# Mutating a minibinder against a ribonuclease P protein

The target is the ribonuclease P protein component from Flavobacteriales.

Target sequence: MTLGKSERLKSKTELEALFKEGDSLRSGPFIFLWKWNESNAASPVQVAFSVPKKNFKKATDRNLMKRRIRESYRVNKVGIFEAMHESGKQLALFIIFRNPEPLEYDEVHDKIIVALKRLEKEIERKLGNE

Starting binder: MSEEEILEFAKFIYEEVFGEVDDDDEDGEFIYNALLKPFAESAKKELGIKPKGFANVIKILSKFFPDEIEKAKKKFEKWLKKKQ

This is the structural model for those sequences.
């Protein structure tokens, strides 16, 4: 089962904006680049994933890790989705995985829960300051 | 320095940080296509050439990937010497 098309970050302009105007957060093996906009889409969050080459020379290993990361995100995304839905804004999210070794699904799952909780807190903090 | 050389530098940096684009990876293709132009502008700035627009992609990535960016610079310097 994959993420729906409305949940995939596909805007070139929005990805550029993440680097220009967005914020960053590091939690264990995850680096999140993120930025919100006014909502005009069906999905409150649009996400893209990357597994950089440094520690994963084989594309098959990178694709395996990316699938594990996508699945762990998919089953744990509800909190961030609810936060963005309640705000009326849309989140652009770029998730970069960097780790010296492959991680099994259970460890990826545990680590992304922590990372997503930290992101939720940071978004709530910044939206509360608006 | 030519546009071709600037683009090649940007590609060296992109590939060291993110790796090759996999044919069956929709996210990878999207990311590459979206960032190549910003990387080229950022590459100009690293080379002391005036960029036309937003040029801080490489600077932002250096917070997380400093070794990869340095390695890419060395690869580019070797590539440039071979071209002579």
């Amino acid at each position: 089962m994959t993420l729906g098309k409305s949940e995939r970050l596909k805007s070139k302009t929005e990805l550029e904006a993440l680097f220009k105007e967005g914020d960053s957060l590091r939690s264990g093996p995850f680096i999140f680049l993120w930025k919100w906009n006014e909502s005009n889409a069906a999905s409150p969050v649009q996400v893209a994933f990357s597994v950089p080459k440094k520690n994963f020379k084989k594309a098959t290993d990178r694709n395996l890790m990316k699938r594990r990361i996508r699945e762990s995100y998919r089953v744990n995304k509800v909190g961030i989705f609810e936060a963005m839905h309640e705000s009326g804004k849309q989140l652009a999210l770029f998730i970069i995985f960097r780790n010296p070794e492959p991680l099994e699904y259970d460890e990826v799952h545990d680590k992304i829960i922590v990372a997503l909780k930290r992101l939720e807190k940071e978004i709530e903090r910044k939206l509360g300051n608006e | 320095m030519s546009e071709e050389e600037i683009l090649e530098f940007a590609k060296f940096i992109y590939e060291e940080v993110f790796g090759e684009v996999d044919d069956d990876d929709e996210d990878g293709e999207f990311i590459y296509n979206a960032l190549l132009k910003p990387f080229a502008e950022s590459a100009k700035k690293e080379l002391g050439i005036k960029p036309k627009g937003f040029a801080n992609v490489i600077k932002i990535l250096s917070k997380f990937f400093p070794d990869e960016i340095e390695k890419a610079k060395k690869k580019f310097e070797k590539w440039l010497k071979k071209k002579q």

Every structure and binding outcome here is a computed prediction, with nothing measured in the lab.

## E20→H

E20 sits in a binder loop, where it rests against the target's K53 and forms a salt bridge with it. With histidine in its place, the variant is predicted to bind far worse than the starting design, our first baseline.

No reliable pose emerges. Histidine is mostly neutral, so the lost charge pairing is a likely cause.

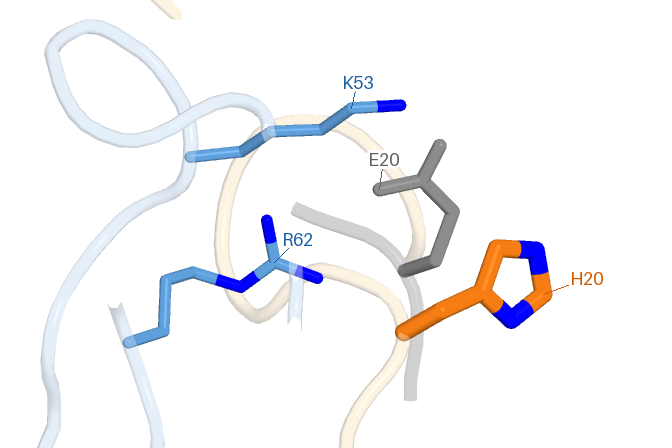
E20→H near target K53 and R62, with the old side chain in gray, the new one in orange and target residues in blue. These views use one predicted model apiece and draw its polar contacts as dashes; the text counts only contacts that most of the models share.

## A34→Q

On the binder's second helix, the small A34 lies against target K12 and L15. The modelled interface deteriorates sharply when it becomes glutamine.

The binder can no longer be placed with confidence. Probably the helix sits too close to the target here to accommodate a longer, polar side chain.

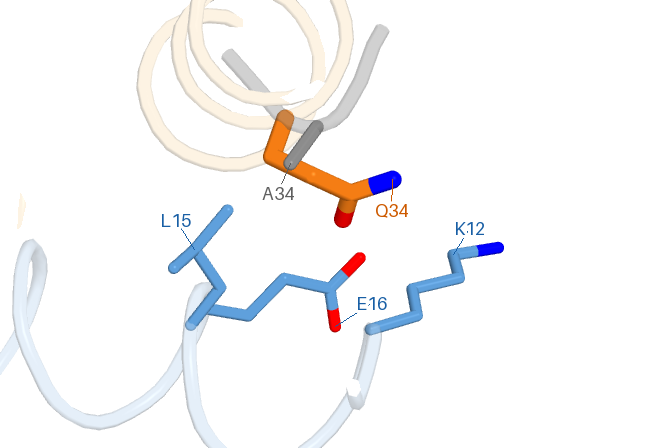
A34→Q beside target K12, L15 and E16.

## L61→Y

This mutation puts tyrosine in place of L61, a residue on the binder's third helix that touches target F19. It is predicted to impair binding.

Y61 still reaches F19, but binder F54 and I60 lose their contacts with that ring, and P38 loses target E16. The bulkier side chain seems to displace its neighbors.

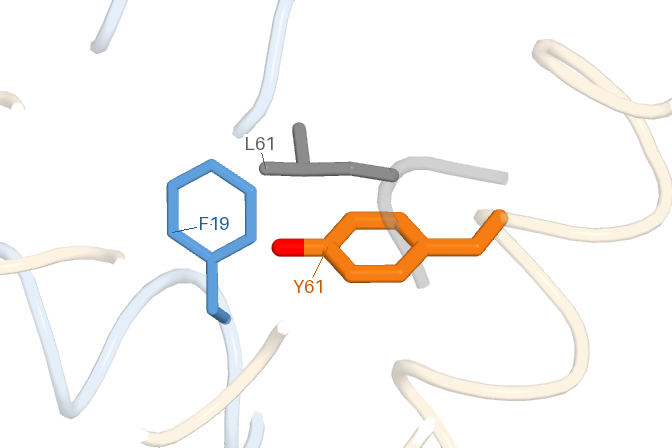
L61→Y next to target F19.

## F30→N

F30, on the binder's second helix, spreads across target L9, K10, S11, K12 and L15. Swapping it for asparagine is predicted to destabilize the complex.

N30 only grazes K10 and L15. Binder I31 and L35 also come away from L15, and F54 from target F19. A small amide presumably cannot replace the ring's broad nonpolar surface.

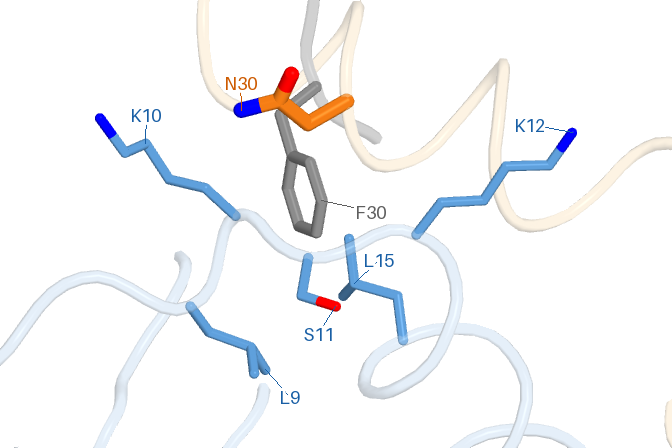
F30→N with target L9, K10, S11, K12 and L15.

## F65→H

Histidine here replaces F65, a binder loop residue nestled against target I31, P52 and R98. The variant is predicted to bind much worse.

There is no trustworthy pose to inspect. Both side chains are aromatic, so the site may depend on phenylalanine's greater size and hydrophobicity.

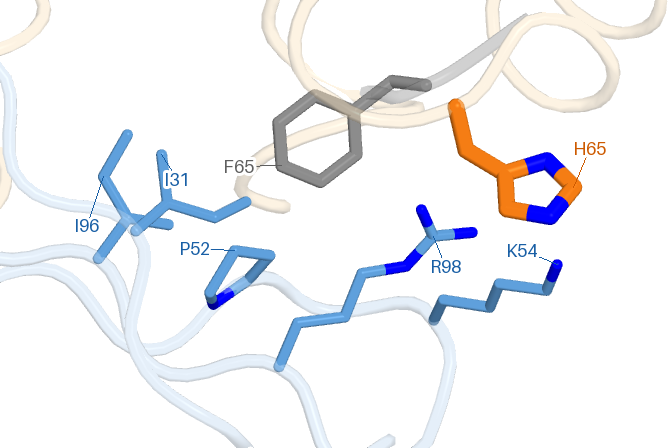
F65→H overlaid on the earlier pose, with target I31, P52, K54, I96 and R98.

## V57→T

V57 on the binder's third helix leans on target F19. Threonine has nearly the same shape, with a hydroxyl replacing a methyl. The modelled interface improves, and this variant becomes the baseline.

T57 keeps the packing and hydrogen bonds to the backbone of F19 through both its side chain and its own backbone. Binder P38 and F39 now meet F19, while F54 and L61 let go of it, and D27 gains a salt bridge to target K10. The likely advantage is a polar anchor added without giving up valine's branched shape.

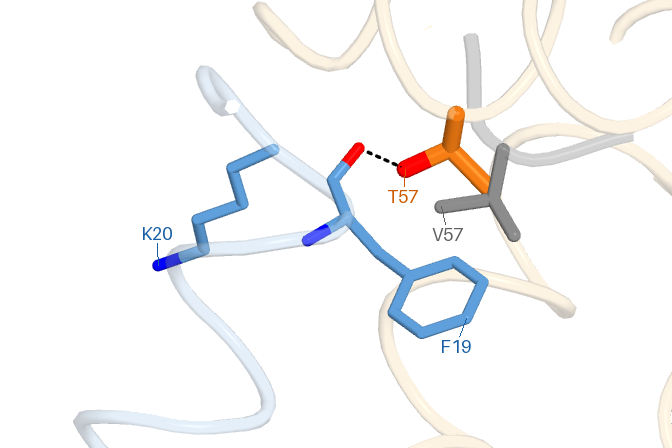
V57→T near target F19 and K20, with the old binder overlaid on the new pose.

## N56→Q

Next door, binder N56 contacts target K20 and E21 and hydrogen bonds to the backbone of G22. Lengthening it to glutamine leaves predicted binding about the same, so the baseline keeps asparagine.

Q56 holds on to K20 and the G22 bond, though not E21. Either amide appears able to do the main job.

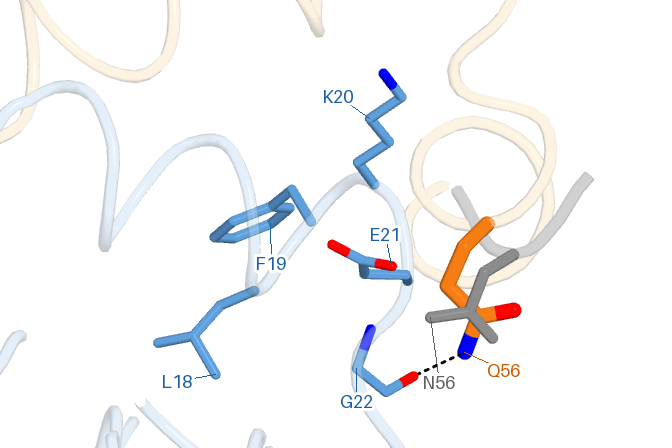
N56→Q alongside target residues L18 through G22.

## F64→Q

Further along the third helix, binder F64 covers target S24, R26 and I31. A glutamine here is predicted to impair binding.

Q64 touches S24 and hydrogen bonds to it, but gives up R26 and I31. Binder D27 also loses target K10, and P38 loses F19. The new bond apparently does not repay the lost aromatic packing.

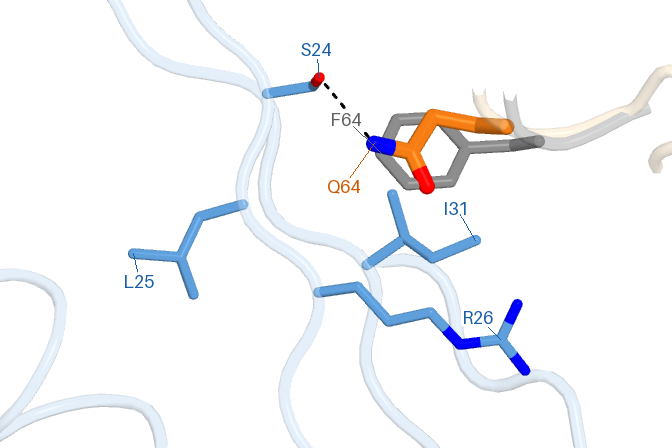
F64→Q with target S24, L25, R26 and I31.

## G19→Y

The binder's G19 is a loop residue that just brushes target K54. Changing it to tyrosine is predicted to destabilize the complex severely.

The variant has no dependable pose. The loop may need a backbone conformation that favors glycine, or there may be no room for a ring.

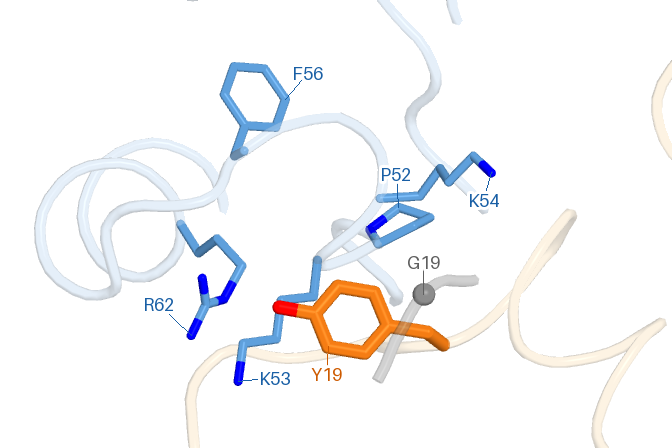
G19→Y overlaid on the earlier pose, among target P52, K53, K54, F56 and R62.

## F18→D

F18, on the binder's first helix, sits against target S50, P52 and I96, and its backbone hydrogen bonds to that of K53. With aspartate there, the design is predicted to bind far worse.

Its position on the target becomes uncertain. Despite the lysines nearby, this spot is largely nonpolar, and burying a charge in place of a ring is probably costly.

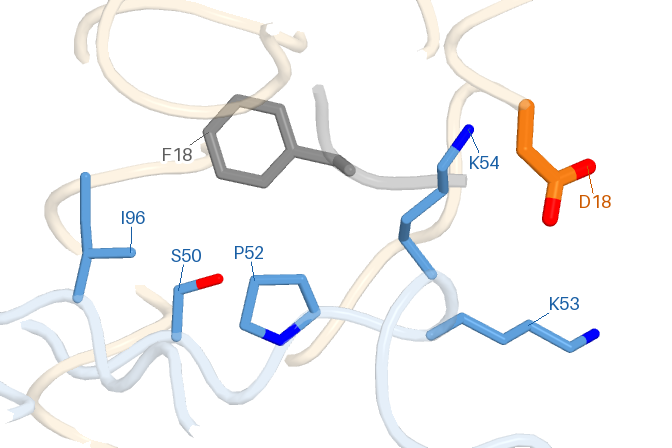
F18→D overlaid on the earlier pose, with target S50, P52, K53, K54 and I96.

## I58→L

I58 on the binder's third helix makes no consistent contact with the target. Exchanging it for its isomer leucine is predicted to improve binding, and the mutation joins T57 in the baseline.

L58 has no steady contact either, although binder D22 now packs against target R62. The contacts do little to explain the gain. Leucine may simply suit the helix or the binder's core better.

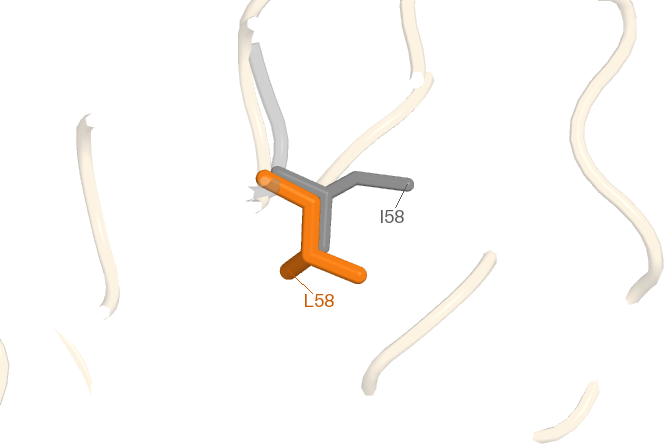
I58→L, with no target residue close enough to draw.

## N33→Q

On the second helix, binder N33 makes only glancing contact with target K12. The modelled interface is essentially unchanged by glutamine, and the mutation is not kept.

Q33 skims K12 just as lightly, suggesting that neither amide contributes much.

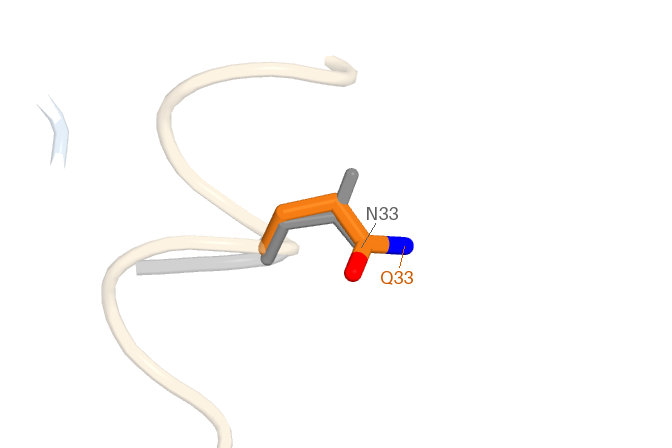
N33→Q, shown without target residues because none is near enough.

## S42→I

S42, also on the binder's second helix, has no lasting contact with the target. Isoleucine at this position is predicted to stabilize the complex, so the baseline now carries I42, T57 and L58.

I42 stays off the target too. Elsewhere, binder D25 settles against target K66 and N56 hydrogen bonds to the backbone of F19, while D27 loses its salt bridge to K10. The benefit looks indirect, perhaps arising from firmer packing between the binder's helices.

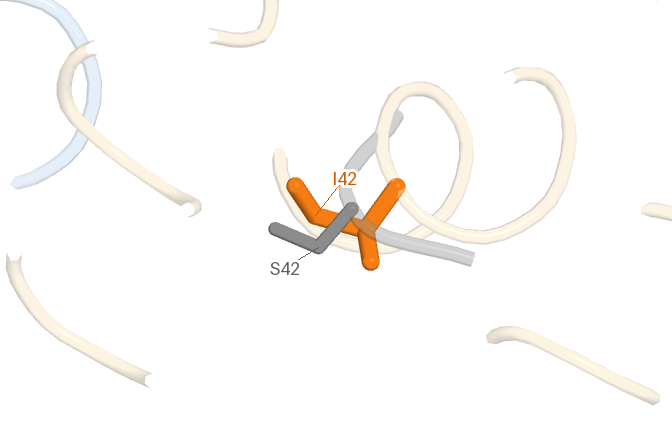
S42→I, with no target residue in drawing range.

## F39→D

Binder F39 is a second-helix residue in the nonpolar cluster around target F19. When it becomes aspartate, the modelled interface deteriorates badly.

No convincing pose remains. A carboxylate would be poorly hydrated in this cluster, and losing the ring might also unsettle the binder's fold.

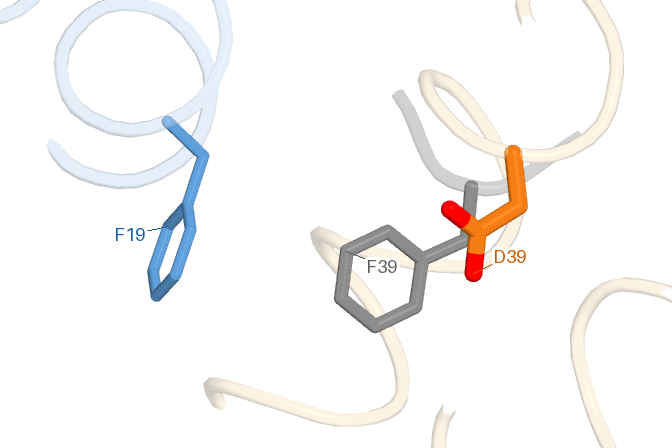
F39→D beside target F19.

## I60→L

From the third helix, binder I60 touches target F19 and L33. The leucine variant is predicted to bind worse.

L60 keeps both partners, but contacts shift elsewhere. Binder F18, D24 and D67 gain interactions with target S50, N63 and K54, respectively. Meanwhile F18 loses its backbone hydrogen bonds to target K53 and K54, and binder E16 loses its salt bridge to K54. Different branching may nudge the binder out of alignment with that target loop.

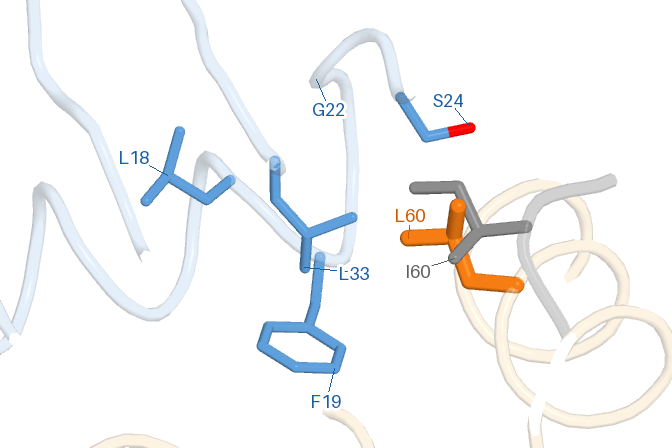
I60→L among target L18, F19, G22, S24 and L33.

## V21→E

V21, in the binder's acidic loop, lightly touches target K53. Adding another negative charge with glutamate is predicted to impair binding.

E21 finds no stable partner. Binder E20 loses its salt bridge to K53, and D22 and D24 lose their packing against target R62 and A59. Valine may help shape the loop so that its existing charges point the right way.

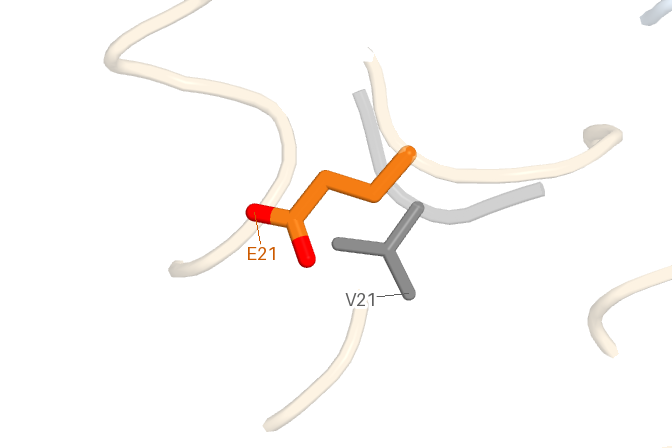
V21→E with the old binder overlaid on the new pose and no target residue near enough to draw.

## T57→A

Binder T57 both packs against target F19 and hydrogen bonds to its backbone. Trimming it to alanine is predicted to destabilize the complex greatly.

A57 retains some packing and the bond between backbones, but the side-chain hydrogen bond is gone. New contacts from binder F54 to target K20 and from E68 to R98 do not compensate. Threonine outperforms both valine and alanine in the predictions, which points to its hydroxyl, and alanine probably pays for lost bulk as well.

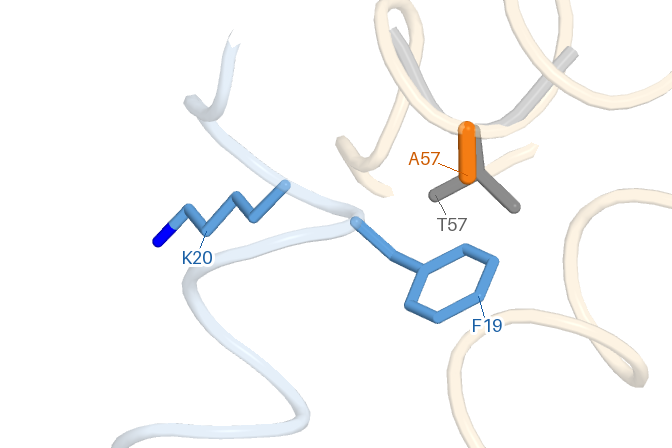
T57→A next to target F19 and K20.

## E15→F

E15 on the binder's first helix sits at the fringe of target K54. With phenylalanine instead, the variant is predicted to bind much worse.

F15 makes no regular target contact. Binder E68 gains a salt bridge to target R98, but E16 loses its salt bridge to K54, F18 its backbone bond to K54, and D22 its packing on R62. Replacing an acid with a ring may disturb the approach to this basic region, though the faint original contact hardly explains so large an effect.

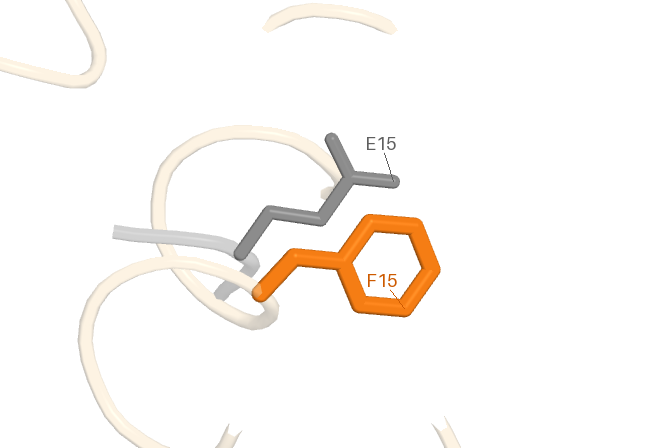
E15→F, with no target residue close enough to appear.

## The final design

The best design combines S42→I, V57→T and I58→L. It is predicted to bind far better than the starting binder, and its interface is modelled with confidence.

Final sequence: MSEEEILEFAKFIYEEVFGEVDDDDEDGEFIYNALLKPFAEIAKKELGIKPKGFANTLKILSKFFPDEIEKAKKKFEKWLKKKQ

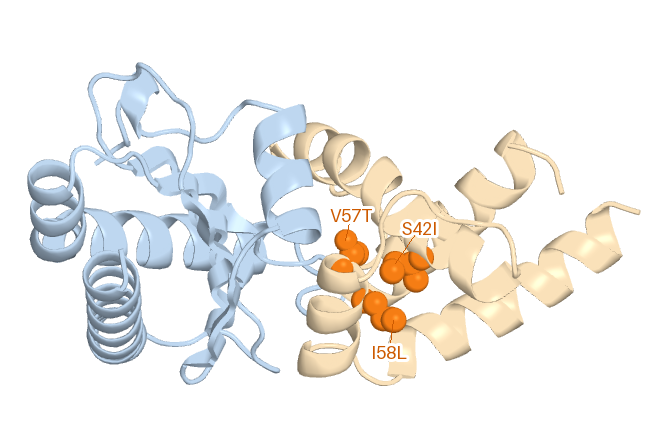
The final complex, with the target in pale blue, the binder in pale orange and the mutated side chains as orange spheres.

## What this target wants

The predictions favor nonpolar packing around target F19, supplied by binder L35, P38, F39 and I60. Beside it, they favor hydrogen bonds to the target's backbone, from threonine at binder position 57 and an amide at 56.

Phenylalanine is preferred over the polar replacements tried at binder positions 18, 30, 64 and 65. F18 covers target P52, F94 and I96, F30 lies along L9 to K12 and L15, and F64 and F65 share I31. Position 34 appears to need a small side chain.

The target's basic residues call for well-placed acids: binder E16 for K54, E20 for K53, D22 and D24 for R62, D25 for K66, and E26 for R8. With little or no direct contact, binder I42, L58, E15, G19 and V21 are also favored, possibly as structural or electrostatic support.

The predictions argue against burying charge at binder positions 18 and 39, adding bulk at 19, 34 or 61, changing the branching at 60, and assuming that any extra acid will help against a basic surface.